# Recognition of a corrinoid adenosyltransferase by a helical minibinder

Target, a corrinoid adenosyltransferase from Oscillospiraceae: MKIYTKKGDEGYSDILKKRVRKDDEIFNLVGTIDKLSSSLNFARIEAEKTEIKEEILKLQKDLVSLNGFISGYSSFLCDVSFFEERIDYYTSEAGSFEGFSFAGTKAGAYIDFARCICREAERCAVGIDYIDIGVIKYLNRMSDYLYMLSKYVDM

Starting binder, 84 residues: SDLPDMLREMDEGFDGRKQELEDMLEDAEAKAGSSPEAAERAELLRAEISLLERLHDYPVRAVIRQFGVTEEAAIEAVKAEAAQ

Computed backbone of the complex, before any changes:
Amino acid sequence: MKIYTKKGDEGYSDILKKRVRKDDEIFNLVGTIDKLSSSLNFARIEAEKTEIKEEILKLQKDLVSLNGFISGYSSFLCDVSFFEERIDYYTSEAGSFEGFSFAGTKAGAYIDFARCICREAERCAVGIDYIDIGVIKYLNRMSDYLYMLSKYVDM
Amino acid sequence: SDLPDMLREMDEGFDGRKQELEDMLEDAEAKAGSSPEAAERAELLRAEISLLERLHDYPVRAVIRQFGVTEEAAIEAVKAEAAQ
């Protein structure tokens, strides 16, 4: 889905005006998502289990596609079902993570850092008044997922 | 490795969107002499094409940097494939 809908000429022109006149907003969001993907690279290197490395790699690829979508030239489905399914799985494996403190492994620490950057990216997206709400929902759910993943890898 | 596939898909998306904007620009320019609204739209479309071009590098650079591929060879291969 494109980051803005096609409307009549007036609506389309308003979106173009906002994009080109406030292009720092787009570059800030795209740059923060790029930083998020870079931080996940550290987590992927440190993760011990191959399936966790592969899961992180999937996230990094999806974030590249998301940036293409935000930039206006790639299609990307901002589907949160992957995050929701993985949250459910990690919750069932470890129960509630109540009482956990700071991360206990390098991989967990890097994933928790990535979670913080994901929340930063969500704040950037909220500041763009024409943004597809799916982008905000995607980043919001991804931060929940990264929290659970960080606790899972510390087990 | 699916790096060339990801880069190709991004380039195809970029090319398609740029062409769509250029078609809209051609229409707006044809009307600009008789419509101030069309003239303004043409200016916005030119600026959007410029912005799209500047944004195009981010996903390409992210793929190269984040997957640990030191890939001037991969960049060259993608550019060579796109020229086909």

The site is mostly helical. The binder's first helix meets target Tyr12, Lys61, Val64 and Tyr73, while its second lies along a surface that mixes nonpolar Leu16, Val20, Ile26 and Phe27 with charged Lys17, Arg19 and Asp23. All the complexes are modelled, and every binding outcome is a prediction drawn from them rather than a measurement.

## 1. Binder positions 17, 44 and 48

With p.Arg17His/p.Leu44Glu/p.Glu48Asn, predicted binding deteriorates sharply relative to the starting design. No reliable pose emerges. Originally, Arg17 hydrogen-bonds to target Tyr12, Leu44 rests against target Leu16 and Lys17, and Glu48 pairs with target Arg19. Any of these interactions could be the costly one to disturb.

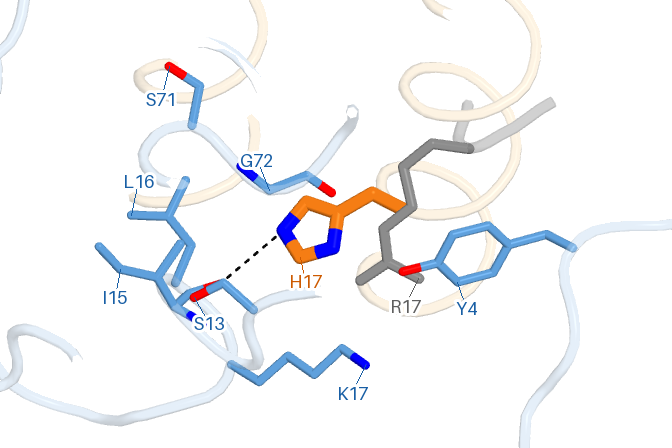
Binder p.Arg17His (old side chain gray, new orange) with target residues in blue, including Tyr4, Ser13 and Leu16. Only one of the repeated predictions is pictured each time, with dashes for its possible hydrogen bonds; the text counts only contacts that most of the models share.

## 2. Binder positions 51, 59 and 65

Carrying p.Leu51Asp/p.Pro59Glu/p.Arg65Met, the variant is expected to be a far poorer binder. Leu51 nestles among target Arg19, Val20, Asp23 and Phe27, whereas Asp51 faces the like charge of Asp23. Glu59 hydrogen-bonds to target Asn67 but approaches the acidic target Asp34, and Met65 makes no lasting contact. Repulsion plausibly contributes to the shifted pose.

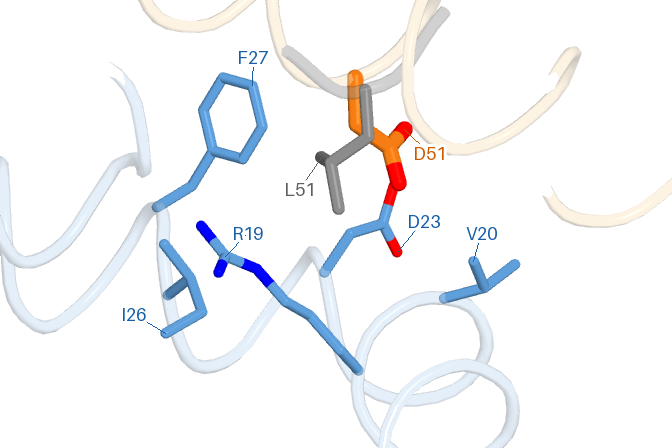
Binder p.Leu51Asp with target Arg19, Val20, Asp23 and Phe27.

## 3. Binder positions 6 and 40

The p.Met6Ile/p.Glu40Asp variant is predicted to bind much less strongly, and its placement is uncertain. Met6 lies against target Lys61 and Val64, and Glu40 forms a salt bridge with target Lys17. Both replacements are shorter, so these partners may be out of reach.

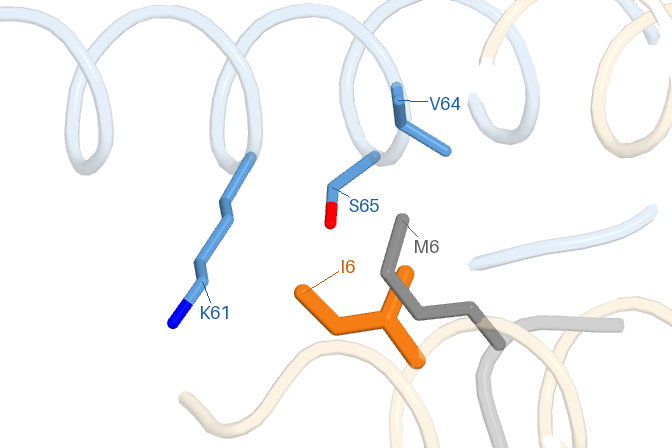
Binder p.Met6Ile with target Lys61, Val64 and Ser65.

## 4. Binder positions 40, 51 and 55

The p.Glu40Asp/p.Leu51Ala/p.Leu55Val variant shows greatly reduced predicted binding, without a dependable pose. Leu55 joins Leu51 against target Phe27 and also touches target Ile26 and Ser71. Shrinking both leucines could leave this patch underfilled, although Asp40 may share the blame.

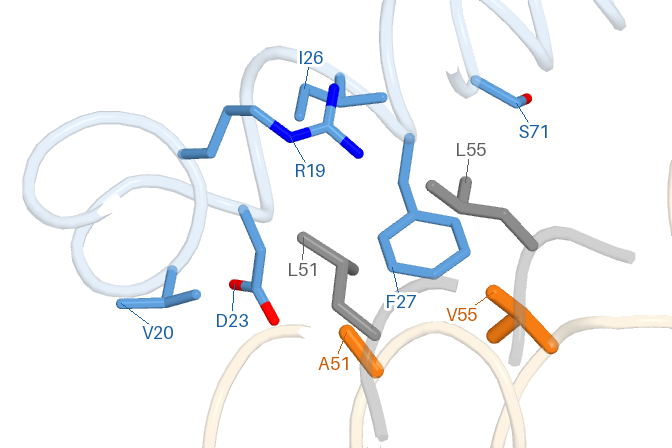
Binder p.Leu51Ala/p.Leu55Val, laid onto the earlier pose, with target Val20, Ile26 and Phe27.

## 5. Binder positions 13, 24 and 56

As far as predicted binding goes, p.Gly13Phe/p.Met24Gln/p.His56Lys is highly detrimental. The model finds no convincing arrangement. Gly13 only grazes target Tyr73, and a phenyl ring may not fit there. The variant also replaces Met24 and His56, which lie against target Tyr12 and Tyr73 respectively.

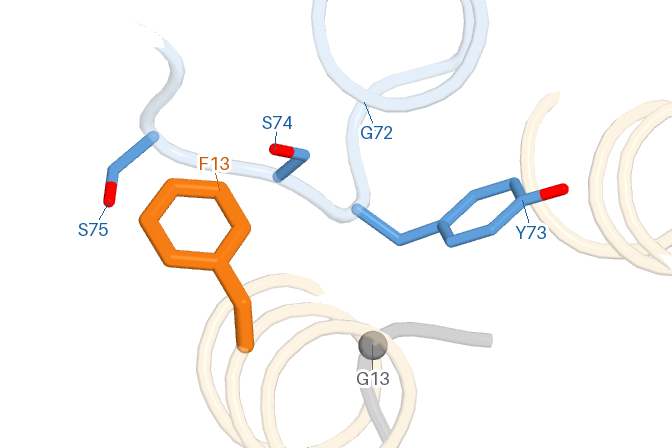
Binder p.Gly13Phe with target Gly72, Tyr73 and Ser74.

## 6. Binder positions 27, 63 and 66

With p.Asp27Glu/p.Val63Leu/p.Gln66Asn, predicted binding improves. Leu63 reaches target Val64, where the shorter valine has no steady contact. Asn66 keeps the hydrogen bonds to target Ser37 and Arg44, and position 27 remains unengaged. Added nonpolar contact is a reasonable explanation, though no substitution is isolated. All three carry forward into the best design so far.

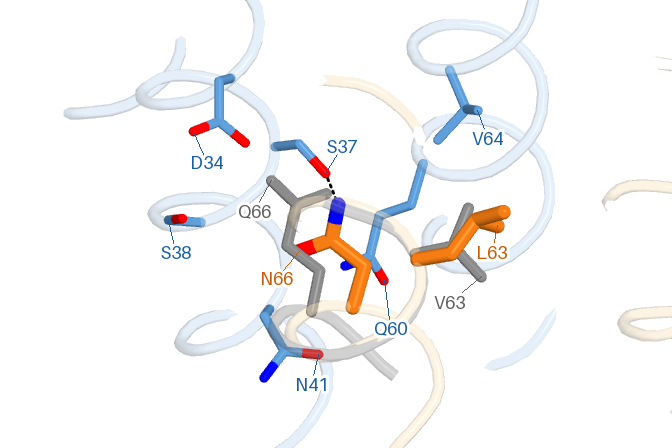
Binder p.Val63Leu/p.Gln66Asn with target Ser37, Asn41 and Val64.

## 7. Binder positions 17 and 40

With p.Arg17Asp/p.Glu40Gln, the binder is expected to be far poorer than the best design so far. No trustworthy pose results. Aspartate lacks the reach that lets Arg17 touch target Tyr12 and Tyr73, and neutral glutamine cannot reproduce the salt bridge to target Lys17.

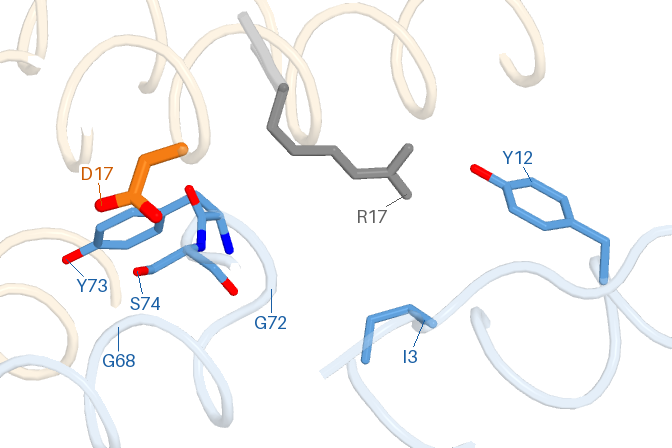
Binder p.Arg17Asp, laid onto the earlier pose, with target Tyr12 and Tyr73.

## 8. Binder positions 54, 55 and 58

The p.Arg54Met/p.Leu55Asp/p.Tyr58Asp variant is predicted to bind much more weakly, with its pose unresolved. It removes the charge with which Arg54 pairs with target Asp23. It also puts carboxylates where Leu55 and Tyr58 cover target Ile26, Phe27 and Val30, a nonpolar surface unlikely to compensate them for shedding water.

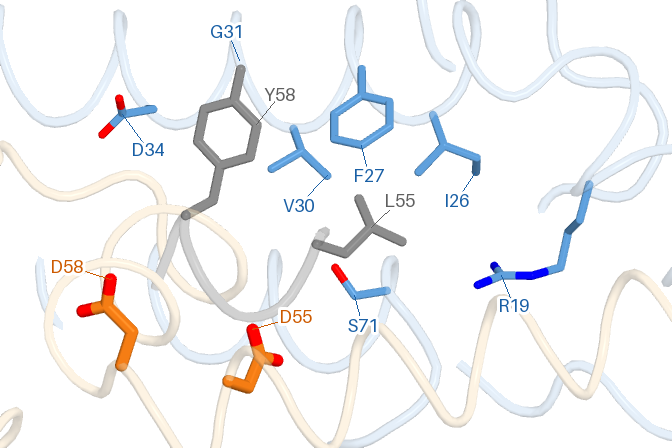
Binder p.Leu55Asp/p.Tyr58Asp, laid onto the earlier pose, with target Ile26, Phe27 and Val30.

## 9. Binder positions 6, 48 and 65

The p.Met6Ala/p.Glu48Gly/p.Arg65Lys variant shows much lower predicted binding, and the model cannot place it reliably. It strips away side chains that meet target Val64 and Arg19, and glycine may loosen the second helix. Lysine keeps the charge of Arg65 but may not match its bonds to target Asp34 and Ser38.

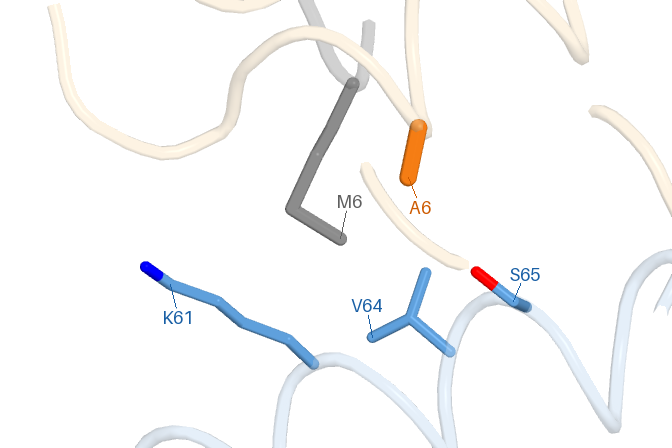
Binder p.Met6Ala, laid onto the earlier pose, with target Lys61 and Val64.

## 10. Binder positions 17, 45 and 47

For predicted binding, p.Arg17Lys/p.Leu45Ile/p.Ala47Leu is about neutral. Lys17 stays against target Tyr73 and trades a hydrogen bond to target Tyr12 for one to target Tyr4. Position 45 still brushes target Leu16, and position 47 still meets target Val20. The contacts are largely equivalent, and the substitutions are not retained.

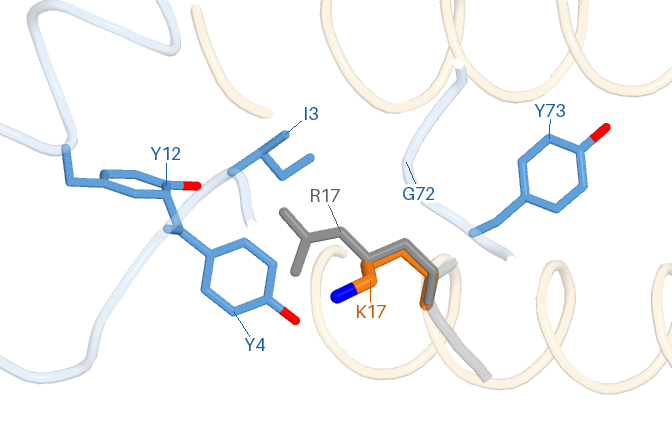
Binder p.Arg17Lys with target Tyr4, Tyr12 and Tyr73.

## 11. Binder positions 41, 56 and 66

With p.Arg41Glu/p.His56Phe/p.Asn66Gln, predicted binding deteriorates sharply. Glu41 gives up only faint contacts, Phe56 still meets target Tyr73, and Gln66 keeps target Ser37 but loses the bond to target Arg44. Elsewhere, Met6 leaves target Val64 and Arg17 loses its bond to target Tyr12. These changes do not clearly explain so large a decline.

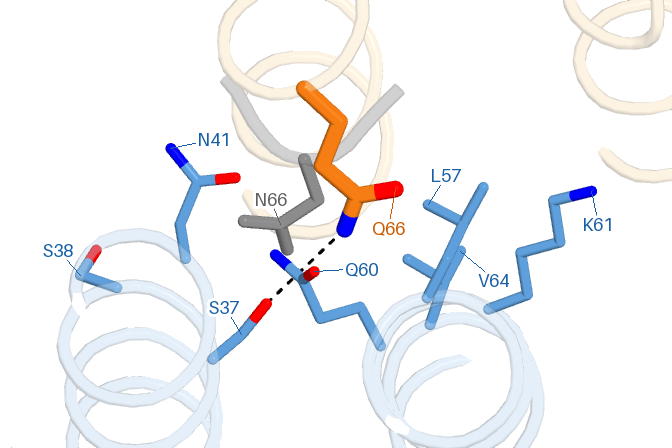
Binder p.Asn66Gln with target Ser37, Asn41 and Gln60.

## 12. Binder positions 10, 17 and 41

Bearing p.Met10Tyr/p.Arg17Lys/p.Arg41His, the variant is expected to be a poorer binder. Tyr10 extends beyond target Val64 to Gly68 and Tyr73 and hydrogen-bonds to the backbone of target Ser65. However, binder Lys17 makes no hydrogen bond, His41 stays marginal, and Met6 loses target Val64. The bulkier ring may gain contact at a neighbor's expense.

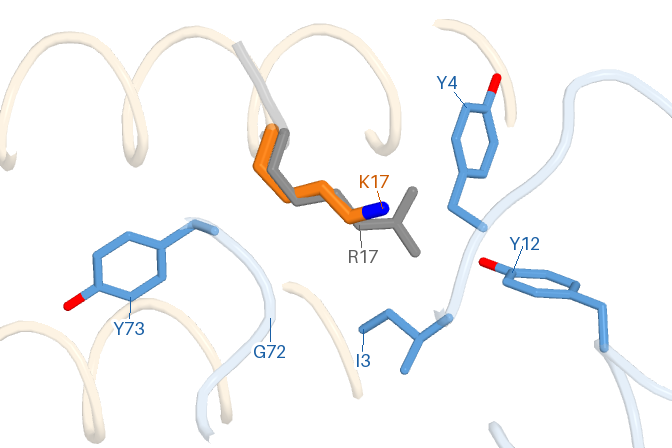
Binder p.Arg17Lys with target Ile3, Tyr12 and Tyr73.

## 13. Binder positions 41 and 59

The p.Arg41Glu/p.Pro59Asn variant is predicted to bind more strongly. Where proline only skims the surface, Asn59 hydrogen-bonds to target Ser71 and Tyr73. Glu41 remains peripheral, but Glu27 now pairs with target Lys7 and Tyr58 bonds to target Asp34. These gains apparently outweigh losing the bond from Arg17 to target Tyr12 and the packing of Phe67 against target Leu57 and Lys61. Both substitutions carry forward.

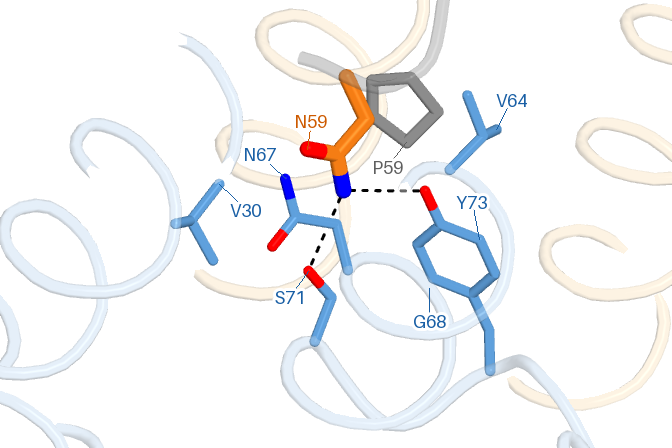
Binder p.Pro59Asn with target Asn67, Ser71 and Tyr73.

## 14. Binder positions 2, 16 and 71

The p.Asp2Glu/p.Gly16Ala/p.Glu71Asp variant shows essentially unchanged predicted binding. Glu2 preserves the salt bridge to target Lys61, suggesting that either acid serves, and the other two positions make no persistent contact. The best design so far stands.

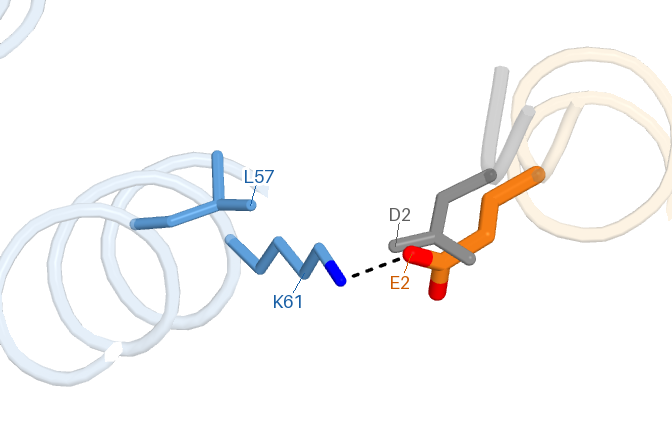
Binder p.Asp2Glu with target Leu57 and Lys61.

## 15. Binder positions 2 and 56

In terms of predicted binding, p.Asp2Glu/p.His56Phe is detrimental. Both residues keep their partners, target Lys61 and Tyr73, but the pose moves and the binder loses interactions with target Lys7, Tyr12 and Lys17. Since Glu2 is tolerated in variant 14, suspicion falls on Phe56, which is larger than histidine and lacks its polar nitrogens.

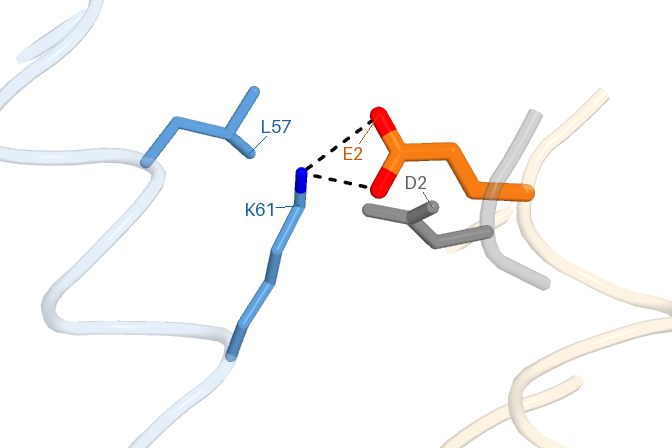
Binder p.Asp2Glu with target Leu57 and Lys61.

## 16. Binder positions 41, 51 and 58

With p.Glu41Lys/p.Leu51Met/p.Tyr58Trp, predicted binding deteriorates. Met51 exchanges target Phe27 for Ile26, while Trp58 reaches target Phe27 but lacks tyrosine's hydrogen bond to target Asp34. Glu27 also parts from target Lys7, perhaps because Lys41 brings positive charge to that edge.

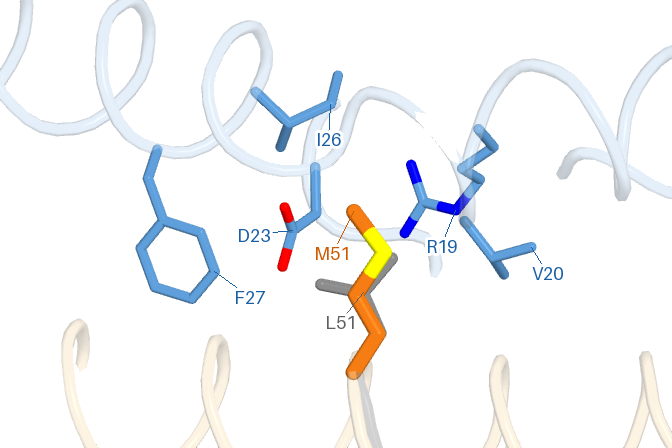
Binder p.Leu51Met with target Val20, Ile26 and Phe27.

## 17. Binder positions 41, 51 and 56

With p.Glu41Arg/p.Leu51Phe/p.His56Tyr, the binder is expected to be poorer than the best design so far. Phe51 gains target Ile26 but leaves target Val20, Tyr56 stays against target Tyr73, and Arg41 makes only glancing contact. Arg17 regains its bond to target Tyr12, yet the salt bridge to target Lys7 again disappears. The larger rings offer no evident advantage.

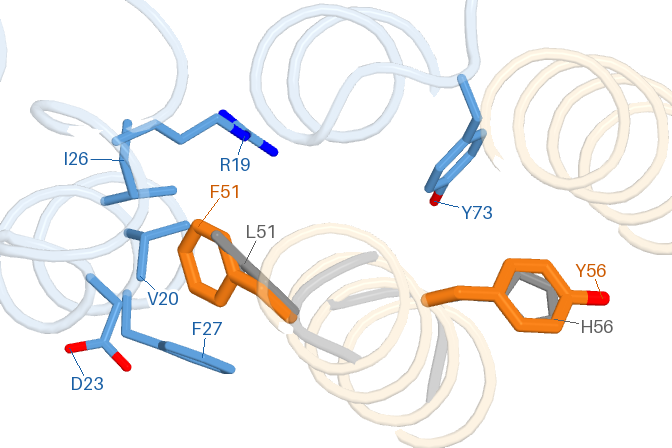
Binder p.Leu51Phe/p.His56Tyr with target Val20, Ile26, Phe27 and Tyr73.

## 18. Binder positions 24, 48 and 55

The p.Met24Gln/p.Glu48Gln/p.Leu55Ala variant is predicted to bind far less strongly. Gln24 leaves target Tyr12, Gln48 leaves target Leu16 and Arg19, and Ala55 scarcely reaches target Phe27. The pose shifts and further contacts lapse, consistent with several anchors weakening together.

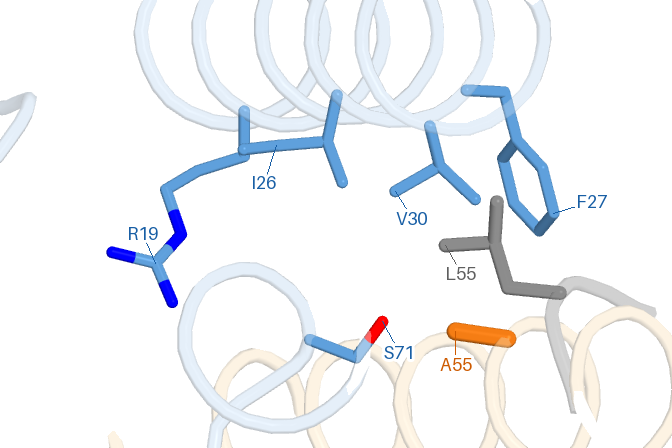
Binder p.Leu55Ala with target Ile26, Phe27 and Ser71.

## What the target asks of a binder

The best design overall is variant 13, which differs from the start by p.Asp27Glu/p.Arg41Glu/p.Pro59Asn/p.Val63Leu/p.Gln66Asn. It is predicted to bind far better, through a confidently modelled interface.

Final binder: SDLPDMLREMDEGFDGRKQELEDMLEEAEAKAGSSPEAAEEAELLRAEISLLERLHDYNVRALIRNFGVTEEAAIEAVKAEAAQ

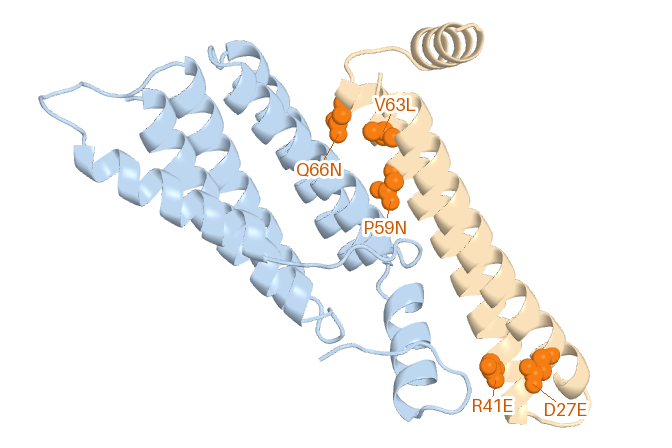
The final complex, with the target pale blue, the binder pale orange and the substituted side chains as orange spheres.

Because substitutions always come in groups, preferences at single positions are inferences. The predictions favor a nonpolar core on the second helix: Leu44 against target Leu16, Leu51 and Leu55 around target Phe27, and Leu63 against target Val64. On the first helix, Met6 and Met10 also cover target Val64, and Met24 meets target Tyr12. Target Tyr73 is flanked by binder Phe14, Arg17, Leu52 and His56.

Around this core, the models favor complementary charges: binder acids at 2, 27 and 48 for target Lys61, Lys7 and Arg19, and binder Arg54 for target Asp23. Hydrogen bonds complete the fit, from Tyr58 to target Asp34, from Asn59 to target Ser71 and Tyr73, and from Asn66, in the final model, to target Asp34 and Ser38.

The predictions argue against shortening Met6, shrinking the core leucines or making them acidic, removing the acid at 48, and placing larger rings at 51 or 56.